# Tuning an antibody against a fungal carrier domain

The target is the carrier domain of nonribosomal peptide synthetase 5 from Aspergillus fumigatus.

Target sequence: DLETDTQRVLAVIWADMLGRDLNQTPISPSDRFFELGGHSLLQIKVAQAISKRWNIRPLPLKQVIRHHSLQDLSLAIDELV

Starting antibody variable domains: VH: QVQLVQSGAEVKKPGSSVKVSCKASGGSIIDYIISWVRQAPGQGLEWMGWIVAEFDNTNYAQKFQGRVIITADESSNTAYMELNSLKSEDTAVYYCAKISYLPSKSNPRQLGVVFDIWGQGTMVTVSS VL: DIVLTQTPLSLPVSLGDQASISCRSSQSLVNGNGNTELHWYLQKPGQSPKLLIYKVSNRYSGVPDRFSGSGSGTDFTLKISRVEAEDLGVYFCSQLSQSGPFTFGAGTKLELK

Here is the predicted structure of the unmutated complex.
């Protein structure tokens, strides 16, 4: 189960980029973007969505690339807000 | 309509470098991800790398790591690909192409990542 | 890297023929989300490649309905129901892997007998 509000919002962002229905195939905190079918060019879209959602500048592309699991990226987002 | 126009053909000696330009019109290069793909005579397509122009963020195919430099210049609306230490096997047509994210018709949330707009190609010949 | 193997490499046809081109990948292209980044491009003589079909079966804007794509897993097919002169050229399949680059098949040249 998702543990923080940041994780819940990030899971929605990942689901949008992956075309995933969270009600049928939920995302857990330990899931990694590439394991769920993500790839490097979708990471750019994720970074753009994170930037828009939390008003983070500059675009957090390095954080998205460095932090592969939902929970690790969530923590990185929390440190930037 | 977005268009990509490339620089003209080049003839180079082994060991030299080439820098191919790719000028955008009908849109701003800073909004694009520009990829470079080459095609040796009578051969297939080989991806070289891309740049996210806005953030100067590059990704290069392992084969070209250390030899290729991809850049973008907002003021001239142009992307560039420089290939160093040229060898005869680098003789090819070099294309720039814009990356696009296209929704699937059956599930519009699932995106396909494609090359939708291509430059006309630049022939680079490496011969002694 | 994922290797894409196209067959045939050369496909001689008469105008009006049906044509079928195969693309086989070295590993499954269906990721953990069911998404498949398998695309087809056409390069007409003297031209740059142009997008034809994306995500296995979706026709790009302006592509006639005589073109169809199908397949799953490792085996994919492009079909042309009735070949016209403007269809001649080299067809490439392509894929985008999770961590890697775009890779392309070697191409299938559709040419007149």
């Amino acid at each position: 189960d998702l543990e923080t509000d940041t994780q819940r919002v990030l899971a929605v962002i990942w689901a949008d980029m992956l075309g995933r229905d969270l009600n049928q195939t939920p995302i857990s905190p330990s899931d990694r973007f590439f394991e769920l079918g993500g790839h490097s060019l979708l990471q750019i879209k994720v970074a753009q969505a994170i930037s828009k959602r939390w008003n983070i500048r500059p675009l957090p592309l390095k954080q998205v690339i460095r932090h592969h699991s939902l929970q690790d990226l969530s923590l990185a987002i929390d440190e930037l807000v | 309509q977005v268009q990509l126009v490339q620089s003209g053909a080049e003839v180079k000696k082994p060991g030299s470098s080439v820098k191919v330009s790719c000028k955008a019109s009908g849109g701003s290069i800073i909004d694009y991800i520009i990829s470079w793909v080459r095609q040796a005579p009578g051969q297939g397509l080989e991806w070289m790398g891309w740049i996210v122009a806005e953030f100067d963020n590059t990704n290069y195919a392992q084969k070209f790591q250390g030899r290729v430099i991809i850049t973008a210049d907002e003021s001239s609306n142009t992307a560039y690909m420089e290939l160093n230490s040229l060898k005869s096997e680098d003789t090819a047509v070099y294309y720039c192409a814009k990356i696009s994210y296209l929704p699937s018709k059956s599930n519009p949330r699932q995106l396909g990542v494609v090359f939708d707009i291509w430059g006309q190609g630049t022939m680079v010949t490496v011969s002694s | 890297d994922i290797v894409l193997t196209q067959t045939p490499l050369s496909l001689p046809v008469s105008l009006g023929d049906q044509a079928s081109i195969s693309c086989r990948s070295s590993q499954s292209l269906v990721n953990g989300n069911g998404n498949t980044e398998l695309h087809w491009y056409l390069q007409k003589p003297g031209q740059s490649p142009k997008l034809l079909i994306y995500k296995v079966s979706n026709r790009y804007s302006g592509v006639p309905d005589r073109f169809s794509g199908s397949g799953s897993g490792t085996d994919f097919t492009l079909k042309i129901s009735r070949v016209e002169a403007e269809d001649l050229g080299v067809y490439f399949c392509s894929q985008l892997s999770q961590s890697g680059p775009f890779t392309f098949g070697a191409g299938t040249k559709l040419e007149l007998k």

The site combines a helical surface, including Leu41, Ile44, Lys45, Gln48 and Leu61, with loops holding Gly19 and Gly37 through His39. Antibody residues are marked heavy or light and numbered sequentially along each chain; unmarked residues belong to the target.

Every structure and binding outcome here is computed, and nothing has been measured. Each trial modifies the current lead, initially the starting design, and is compared with it.

## Trial 1: Light Asn33 to Phe, light Glu37 to His

In CDR-L1, light Asn33 touches Leu18 and hydrogen-bonds to its backbone, while light Glu37 hydrogen-bonds to His39. Would you expect these substitutions to loosen the hold?

Result: Yes, the predicted hold loosens, and the lead stays. The variant cannot be placed reliably, so any explanation is tentative, though phenylalanine's side chain cannot hydrogen-bond as asparagine's does.

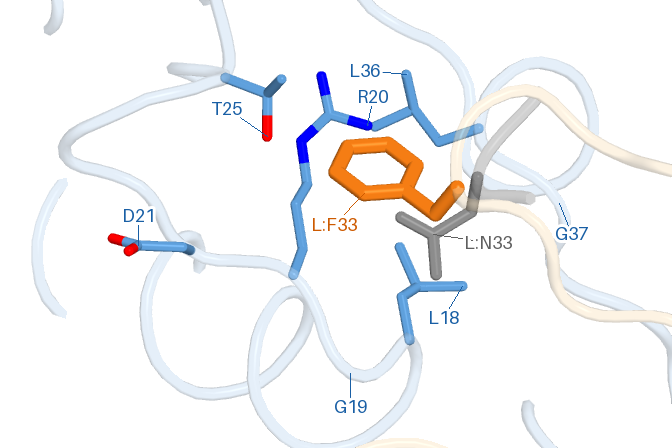
Light Asn33 to Phe, overlaid on the earlier pose near Leu18 and Gly37, with the old side chain gray, the new orange and the target blue. Only one of the repeated predictions is pictured each time, with dashes for its possible hydrogen bonds; the text goes by what most predictions agree on, which may be fewer bonds.

## Trial 2: Heavy Arg109 to Asp

Heavy Arg109, in CDR-H3, forms a salt bridge with Asp16, touches Gly19 and hydrogen-bonds to Arg20's backbone. Does aspartate give the target a stronger partner?

Result: No, a weaker one is predicted, and it is dropped. The binding geometry is uncertain, but a negative charge may be repelled by Asp16.

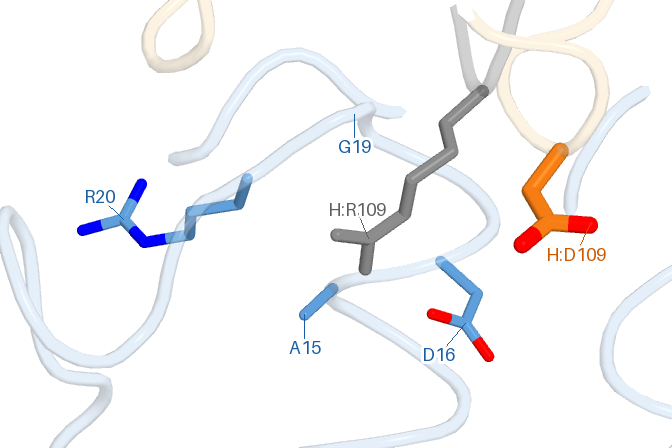
Heavy Arg109 to Asp, near Asp16, Gly19 and Arg20.

## Trial 3: Heavy Val52 to Pro, heavy Phe55 to Ile

In CDR-H2, heavy Val52 rests against Ile44 and heavy Phe55 against Leu59. Is this variant likely to gain or lose affinity?

Result: Likely neither, so the lead stands. Proline keeps the Ile44 contact and isoleucine reaches Leu61 instead of Leu59, apparently an even trade of hydrophobic contacts.

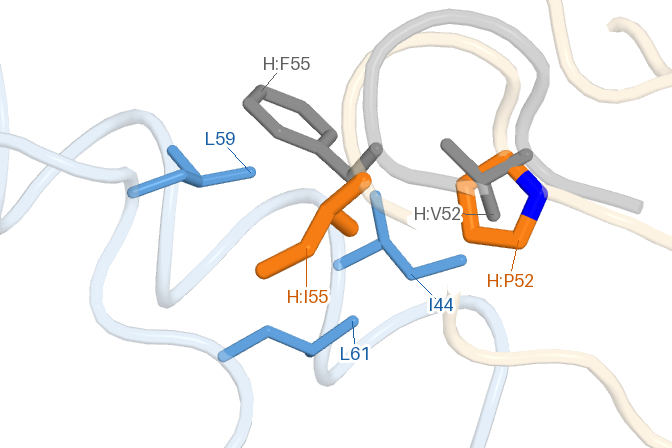
Heavy Val52 to Pro and heavy Phe55 to Ile, beside Ile44, Leu59 and Leu61.

## Trial 4: Heavy Arg109 to Tyr

The arginine that pairs with Asp16 now becomes a neutral aromatic residue. Is the variant at least as good as the current lead?

Result: No, it is predicted to fall short and is set aside. No dependable pose emerges; a bulky ring may fit poorly beside Gly19.

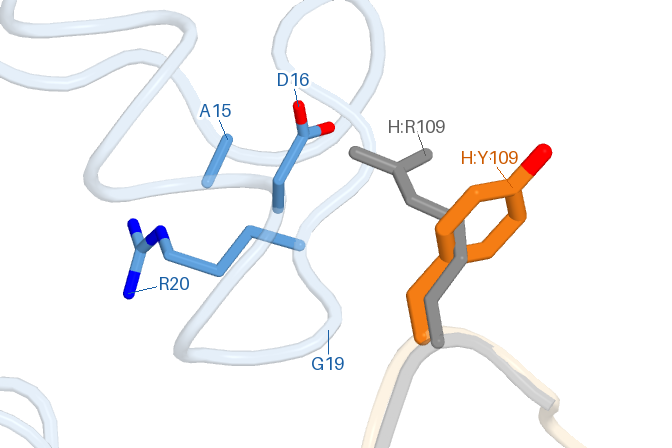
Heavy Arg109 to Tyr, near Asp16, Gly19 and Arg20.

## Trial 5: Light Asn31 to Asp, light Asn33 to Gly

These asparagines hydrogen-bond to the backbones of Gly37 and Leu18, respectively. Would replacing them loosen the hold?

Result: Yes, it loosens in the prediction, and neither is kept. The pose is unresolved, but both substitutions remove side-chain donors suited to backbone carbonyls, a plausible cost.

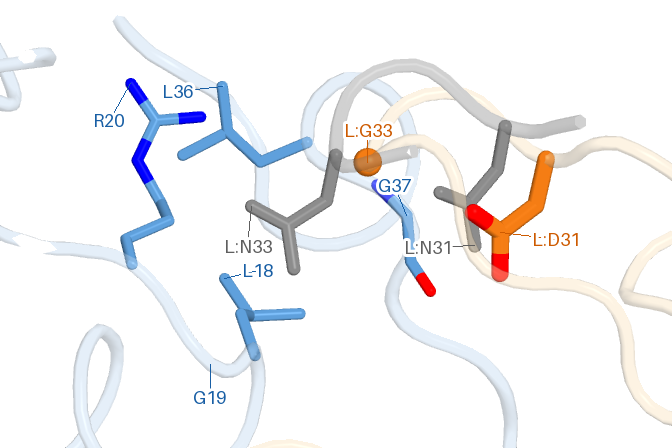
Light Asn31 to Asp and light Asn33 to Gly, near Leu18 and Gly37.

## Trial 6: Light Gly32 to Ser

Light Gly32, in CDR-L1, only grazes Glu35, Leu36 and Gly37. Does serine make a stronger partner?

Result: No, an equivalent one is predicted, so glycine stays. Serine hydrogen-bonds to the backbones of Glu35 and Gly37, perhaps only repaying the cost of shedding water.

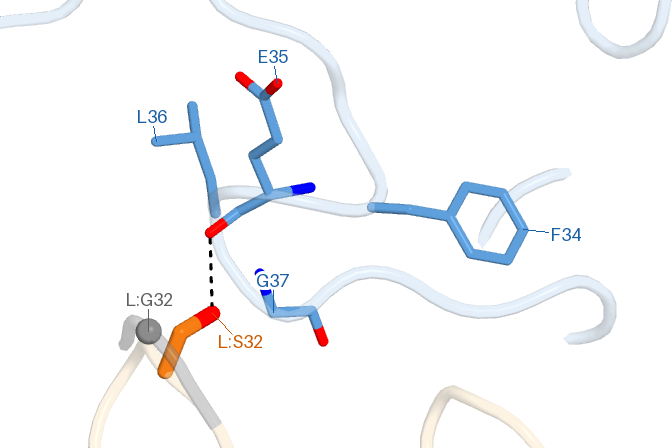
Light Gly32 to Ser, beside Glu35 and Gly37.

## Trial 7: Heavy Arg109 to His, light Gly32 to Pro

Heavy Arg109 bridges to Asp16, while light Gly32 skims the surface around Gly37. Is affinity likely to rise or fall?

Result: It is predicted to rise, and this becomes the current lead. Histidine keeps only the Gly19 contact, so the salt bridge is dispensable here. Proline lies against Glu35 and Gly37, light Asn33 takes over from light Asn31 at Gly37, and light Gln98 bonds to Gly38's backbone. Proline may stiffen the loop usefully, though neither substitution is tested alone.

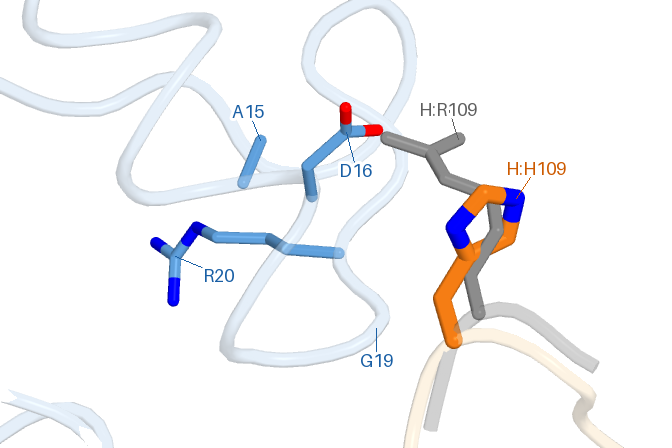
Heavy Arg109 to His, near Asp16, Gly19 and Arg20.

## Trial 8: Heavy Val52 to Ser, heavy Asn57 to Leu

Heavy Val52 touches Ile44, and heavy Asn57, also in CDR-H2, touches Leu61. Does this pair at least match the current lead?

Result: Yes, it is predicted to surpass it, and both carry forward. Serine hardly reaches Ile44, but leucine meets Ile44, Leu61 and Lys62. Heavy Phe55 gains Ile44 and Ala47, and heavy Glu54 hydrogen-bonds to Gln48. Together, a smaller residue and a greasier one may seat the loop better on this hydrophobic patch.

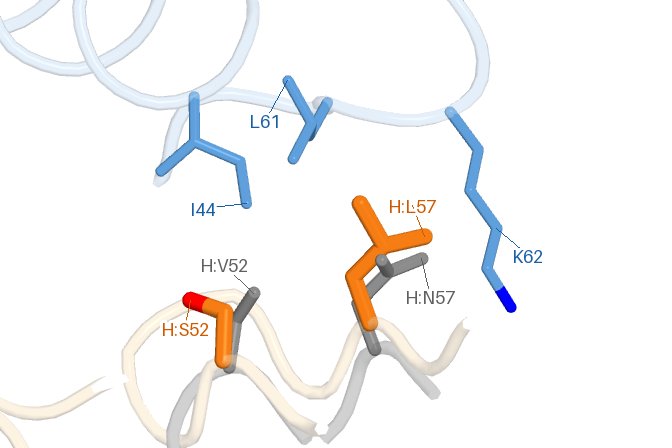
Heavy Val52 to Ser and heavy Asn57 to Leu, beside Ile44, Leu61 and Lys62.

## Trial 9: Light Pro101 to Val

Light Pro101, in CDR-L3, has no consistent contact with the target. Would you expect valine to loosen the hold?

Result: No, the predicted hold tightens, and valine joins the lead. It makes no lasting contact either, but light Gln98 gains backbone hydrogen bonds with Ser40, and light Leu96 meets Leu41. Removing proline's constraint probably lets its neighbours settle closer.

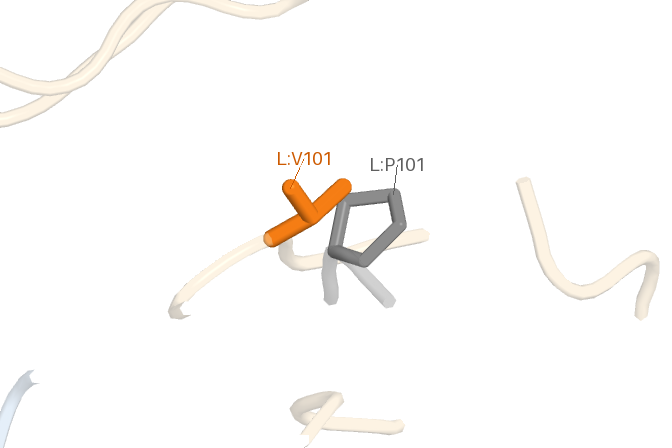
Light Pro101 to Val, with no target residue close enough to draw.

## Trial 10: Heavy His109 to Tyr, light Asn33 to Gly

Heavy His109 now only brushes Asp16 through Gly19. Light Asn33 bonds to Leu18's backbone and touches Gly37. Does this pair make a stronger partner?

Result: No, a far weaker one is predicted, and it is discarded. Both new residues make only faint contact, the bond from light position 33 to Leu18 disappears, and light Gln98 loses a bond to Ser40. Both substitutions appear in earlier setbacks, so either could be responsible.

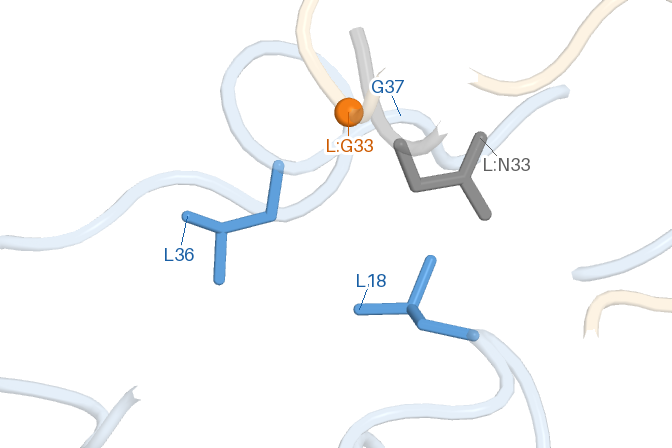
Light Asn33 to Gly, near Leu18, Leu36 and Gly37.

## Trial 11: Heavy Tyr32 to Leu, heavy Asn107 to Leu, light Ser99 to Glu

Heavy Tyr32 (CDR-H1) and heavy Asn107 (CDR-H3) lack stable target contacts, while light Ser99 (CDR-L3) bonds to Ser40 through its backbone. Is affinity likely to be gained or lost?

Result: A gain is predicted, and all three enter the lead. The leucines stay off the target, and glutamate keeps the backbone bond. Elsewhere, heavy Asp56 gains a salt bridge with Lys62, and heavy Glu54 and heavy Phe55 reach Pro58, while contacts with Leu59 and Ile44 recede. The effect seems indirect and cannot be assigned to one substitution.

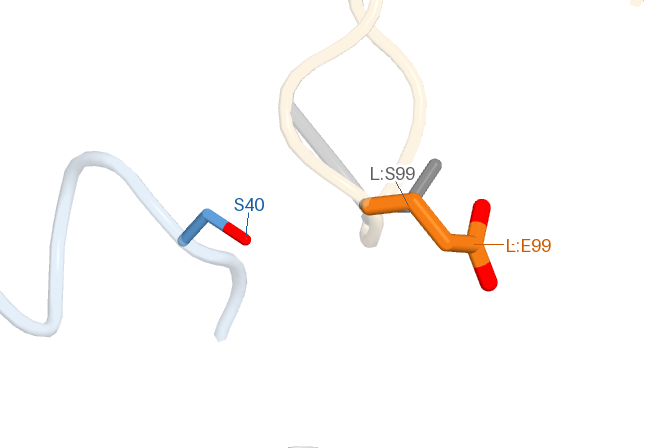
Light Ser99 to Glu, beside Ser40.

## Trial 12: Heavy Phe55 to Tyr, light Leu96 to Phe

Heavy Phe55 nestles among Ile44, Ala47, Gln48, Pro58 and Leu61, and light Leu96, in CDR-L3, touches Leu41. Does this variant at least equal the current lead?

Result: No, it is predicted to fall far short and is dropped. Tyrosine hydrogen-bonds to Gln48 and phenylalanine adds His39, but heavy Glu54 loses its Gln48 bond, and heavy Ile33 and heavy Trp50 lose Ile44. Added bulk at either position may displace a snug interface.

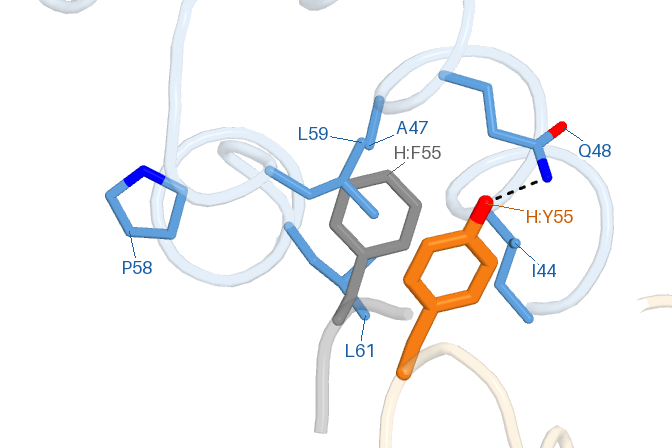
Heavy Phe55 to Tyr, among Ile44, Ala47, Gln48, Pro58, Leu59 and Leu61.

## Trial 13: Heavy Ile33 to Val, heavy Ser52 to Leu

Heavy Ile33, in CDR-H1, covers Leu41 and Ile44, while heavy Ser52 scarcely meets Ile44. Would these substitutions loosen the hold?

Result: Yes, the modelled hold loosens, and the lead stays. Valine loses Leu41 and only skims Ile44. Leucine reaches Ile44, but heavy Phe55 leaves it and heavy Glu54 loses Gln48 and Pro58. Lost coverage, crowding or both may be responsible.

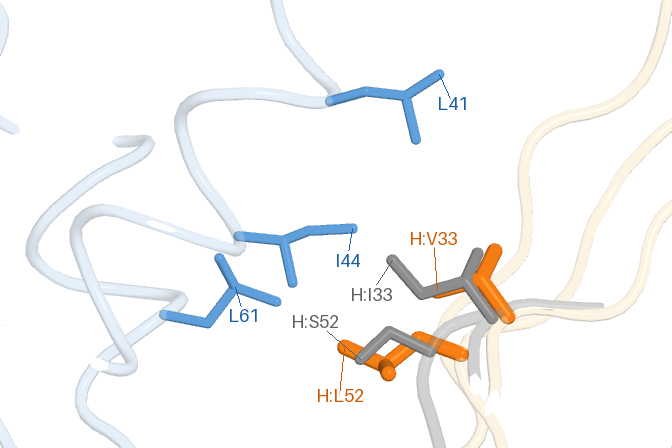
Heavy Ile33 to Val and heavy Ser52 to Leu, near Leu41, Ile44 and Leu61.

## Trial 14: Heavy Asp56 to Glu

Heavy Asp56, in CDR-H2, holds Lys62 through a salt bridge and a backbone hydrogen bond. Does the longer acid make a stronger partner?

Result: No, an equivalent one is predicted, so aspartate stays. Glutamate keeps the backbone bond and trades the salt bridge for contact with Leu59, suggesting the bridge is replaceable.

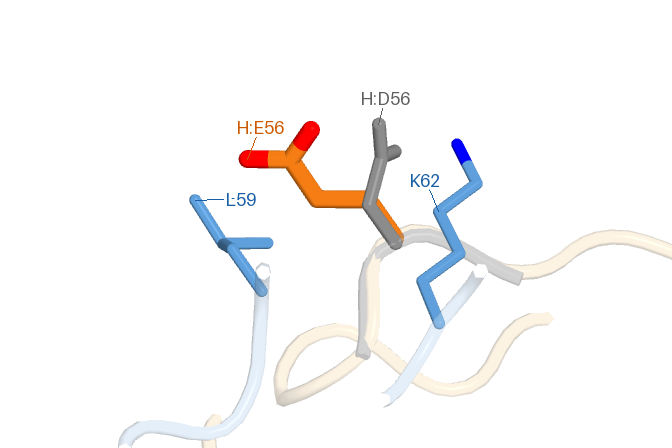
Heavy Asp56 to Glu, beside Leu59 and Lys62.

## Trial 15: Heavy Gln110 to Leu

Heavy Gln110, in CDR-H3, hydrogen-bonds to Leu18's backbone. Is leucine likely to raise or lower affinity?

Result: Neither; predicted affinity holds, and the lead is unchanged. Leucine merely brushes Leu18 and Gly19, so the lost bond probably contributes little.

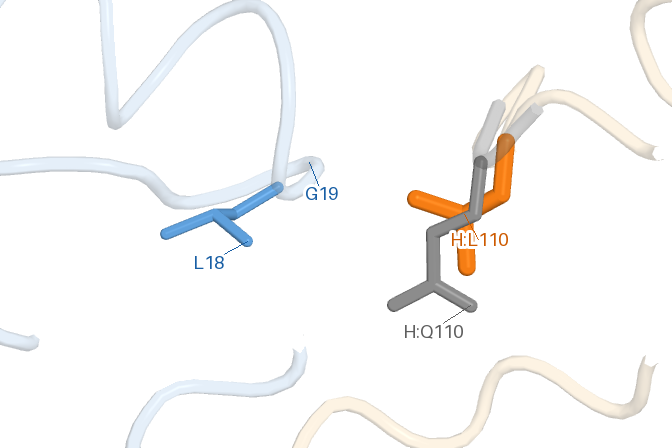
Heavy Gln110 to Leu, beside Leu18 and Gly19.

## Trial 16: Heavy Ile99 to Val, light Pro32 to Lys

Heavy Ile99, in CDR-H3, presses on Leu41, and light Pro32 on Glu35 and Gly37. Is this variant at least as good as the current lead?

Result: No, it falls short in the prediction and is set aside. Valine no longer holds Leu41, lysine forms no salt bridge with Glu35, and light Asn33 trades its Leu18 bond for one to Leu36. Shorter reach and a more flexible loop could each contribute.

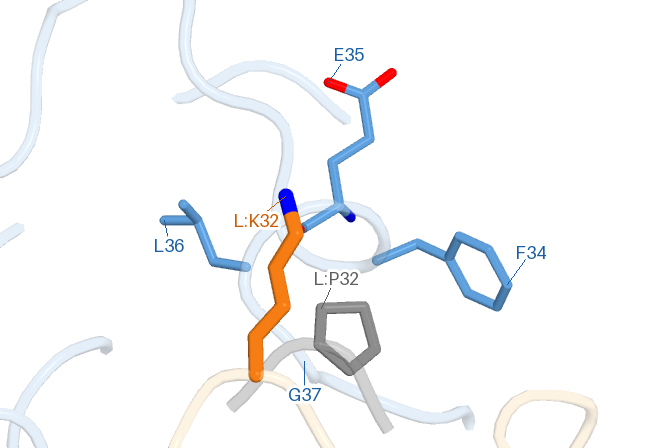
Light Pro32 to Lys, near Glu35, Leu36 and Gly37.

## Trial 17: Light Gly100 to Tyr

Light Gly100, in CDR-L3, makes glancing contact with Ser40. Would you expect tyrosine to loosen the hold?

Result: Yes, the predicted hold loosens greatly, so glycine stays. Tyrosine meets Ser40, but CDR-H2 shifts from Pro58 toward Leu59 and loses its backbone bond to Lys62. The ring may wedge the partners out of alignment, or the loop may need glycine's flexibility.

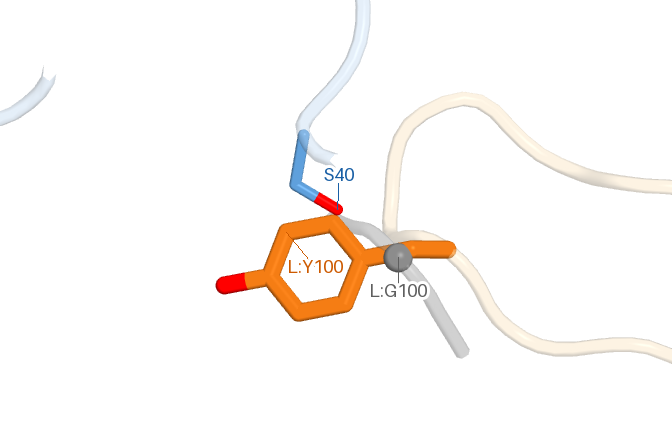
Light Gly100 to Tyr, beside Ser40.

## Trial 18: Heavy Tyr101 to Ser

Heavy Tyr101, in CDR-H3, lies against Leu41, Leu42 and Lys45 and hydrogen-bonds to Leu41's backbone. Does serine make a stronger partner?

Result: No, a far weaker one is predicted, and tyrosine stays. Serine retains only Lys45. It has a hydroxyl too, but evidently lacks the reach to make the bond or cover the leucines.

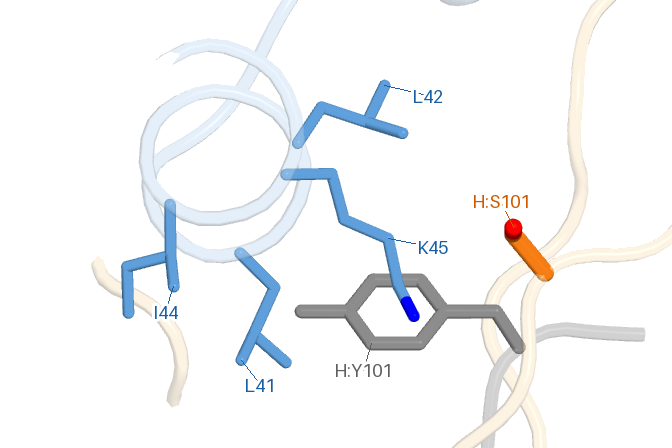
Heavy Tyr101 to Ser, near Leu41, Leu42 and Lys45.

## The final design

The best design is the one from trial 11, which also carries the substitutions from trials 7, 8 and 9. It is predicted to bind far better than the start, with a confidently modelled interface.

Final sequence: VH: QVQLVQSGAEVKKPGSSVKVSCKASGGSIIDLIISWVRQAPGQGLEWMGWISAEFDLTNYAQKFQGRVIITADESSNTAYMELNSLKSEDTAVYYCAKISYLPSKSLPHQLGVVFDIWGQGTMVTVSS VL: DIVLTQTPLSLPVSLGDQASISCRSSQSLVNPNGNTELHWYLQKPGQSPKLLIYKVSNRYSGVPDRFSGSGSGTDFTLKISRVEAEDLGVYFCSQLSQEGVFTFGAGTKLELK

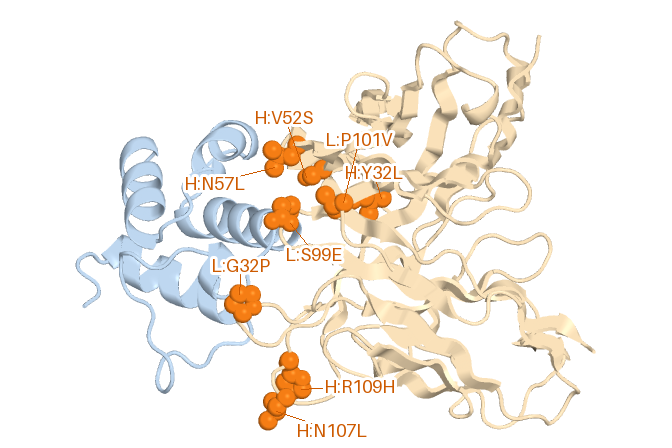
The final complex, with the target pale blue, the antibody pale orange and side chains that differ from the start as orange spheres.

## What this target wants

The predictions favor close hydrophobic coverage of Leu41 and Ile44. Heavy Ile33 and heavy Trp50 span both, while heavy Ile99, heavy Val113, light Leu96 and light Phe102 surround Leu41. Heavy Tyr101 has the clearest individual support, combining a broad ring with a hydrogen bond. Toward Pro58 and Lys62, the favored combination is phenylalanine at heavy 55, a small residue at heavy 52 and leucine at heavy 57.

Along the target's exposed backbone, the models favor polar partners and well-shaped loops: light Asn33 at Leu18, light Gln98 at Phe34, Gly38 and Ser40, proline at light 32, and valine over proline at light 101. The salt bridges to Asp16 and Lys62 and the bond from heavy Gln110 appear optional.

The predictions argue against bulk at light 100, serine at heavy 101, and aspartate or tyrosine at heavy 109. With less certainty, since these come from paired substitutions, they also discourage replacing light Asn33, shortening the isoleucines on Leu41, or enlarging heavy Phe55 and light Leu96.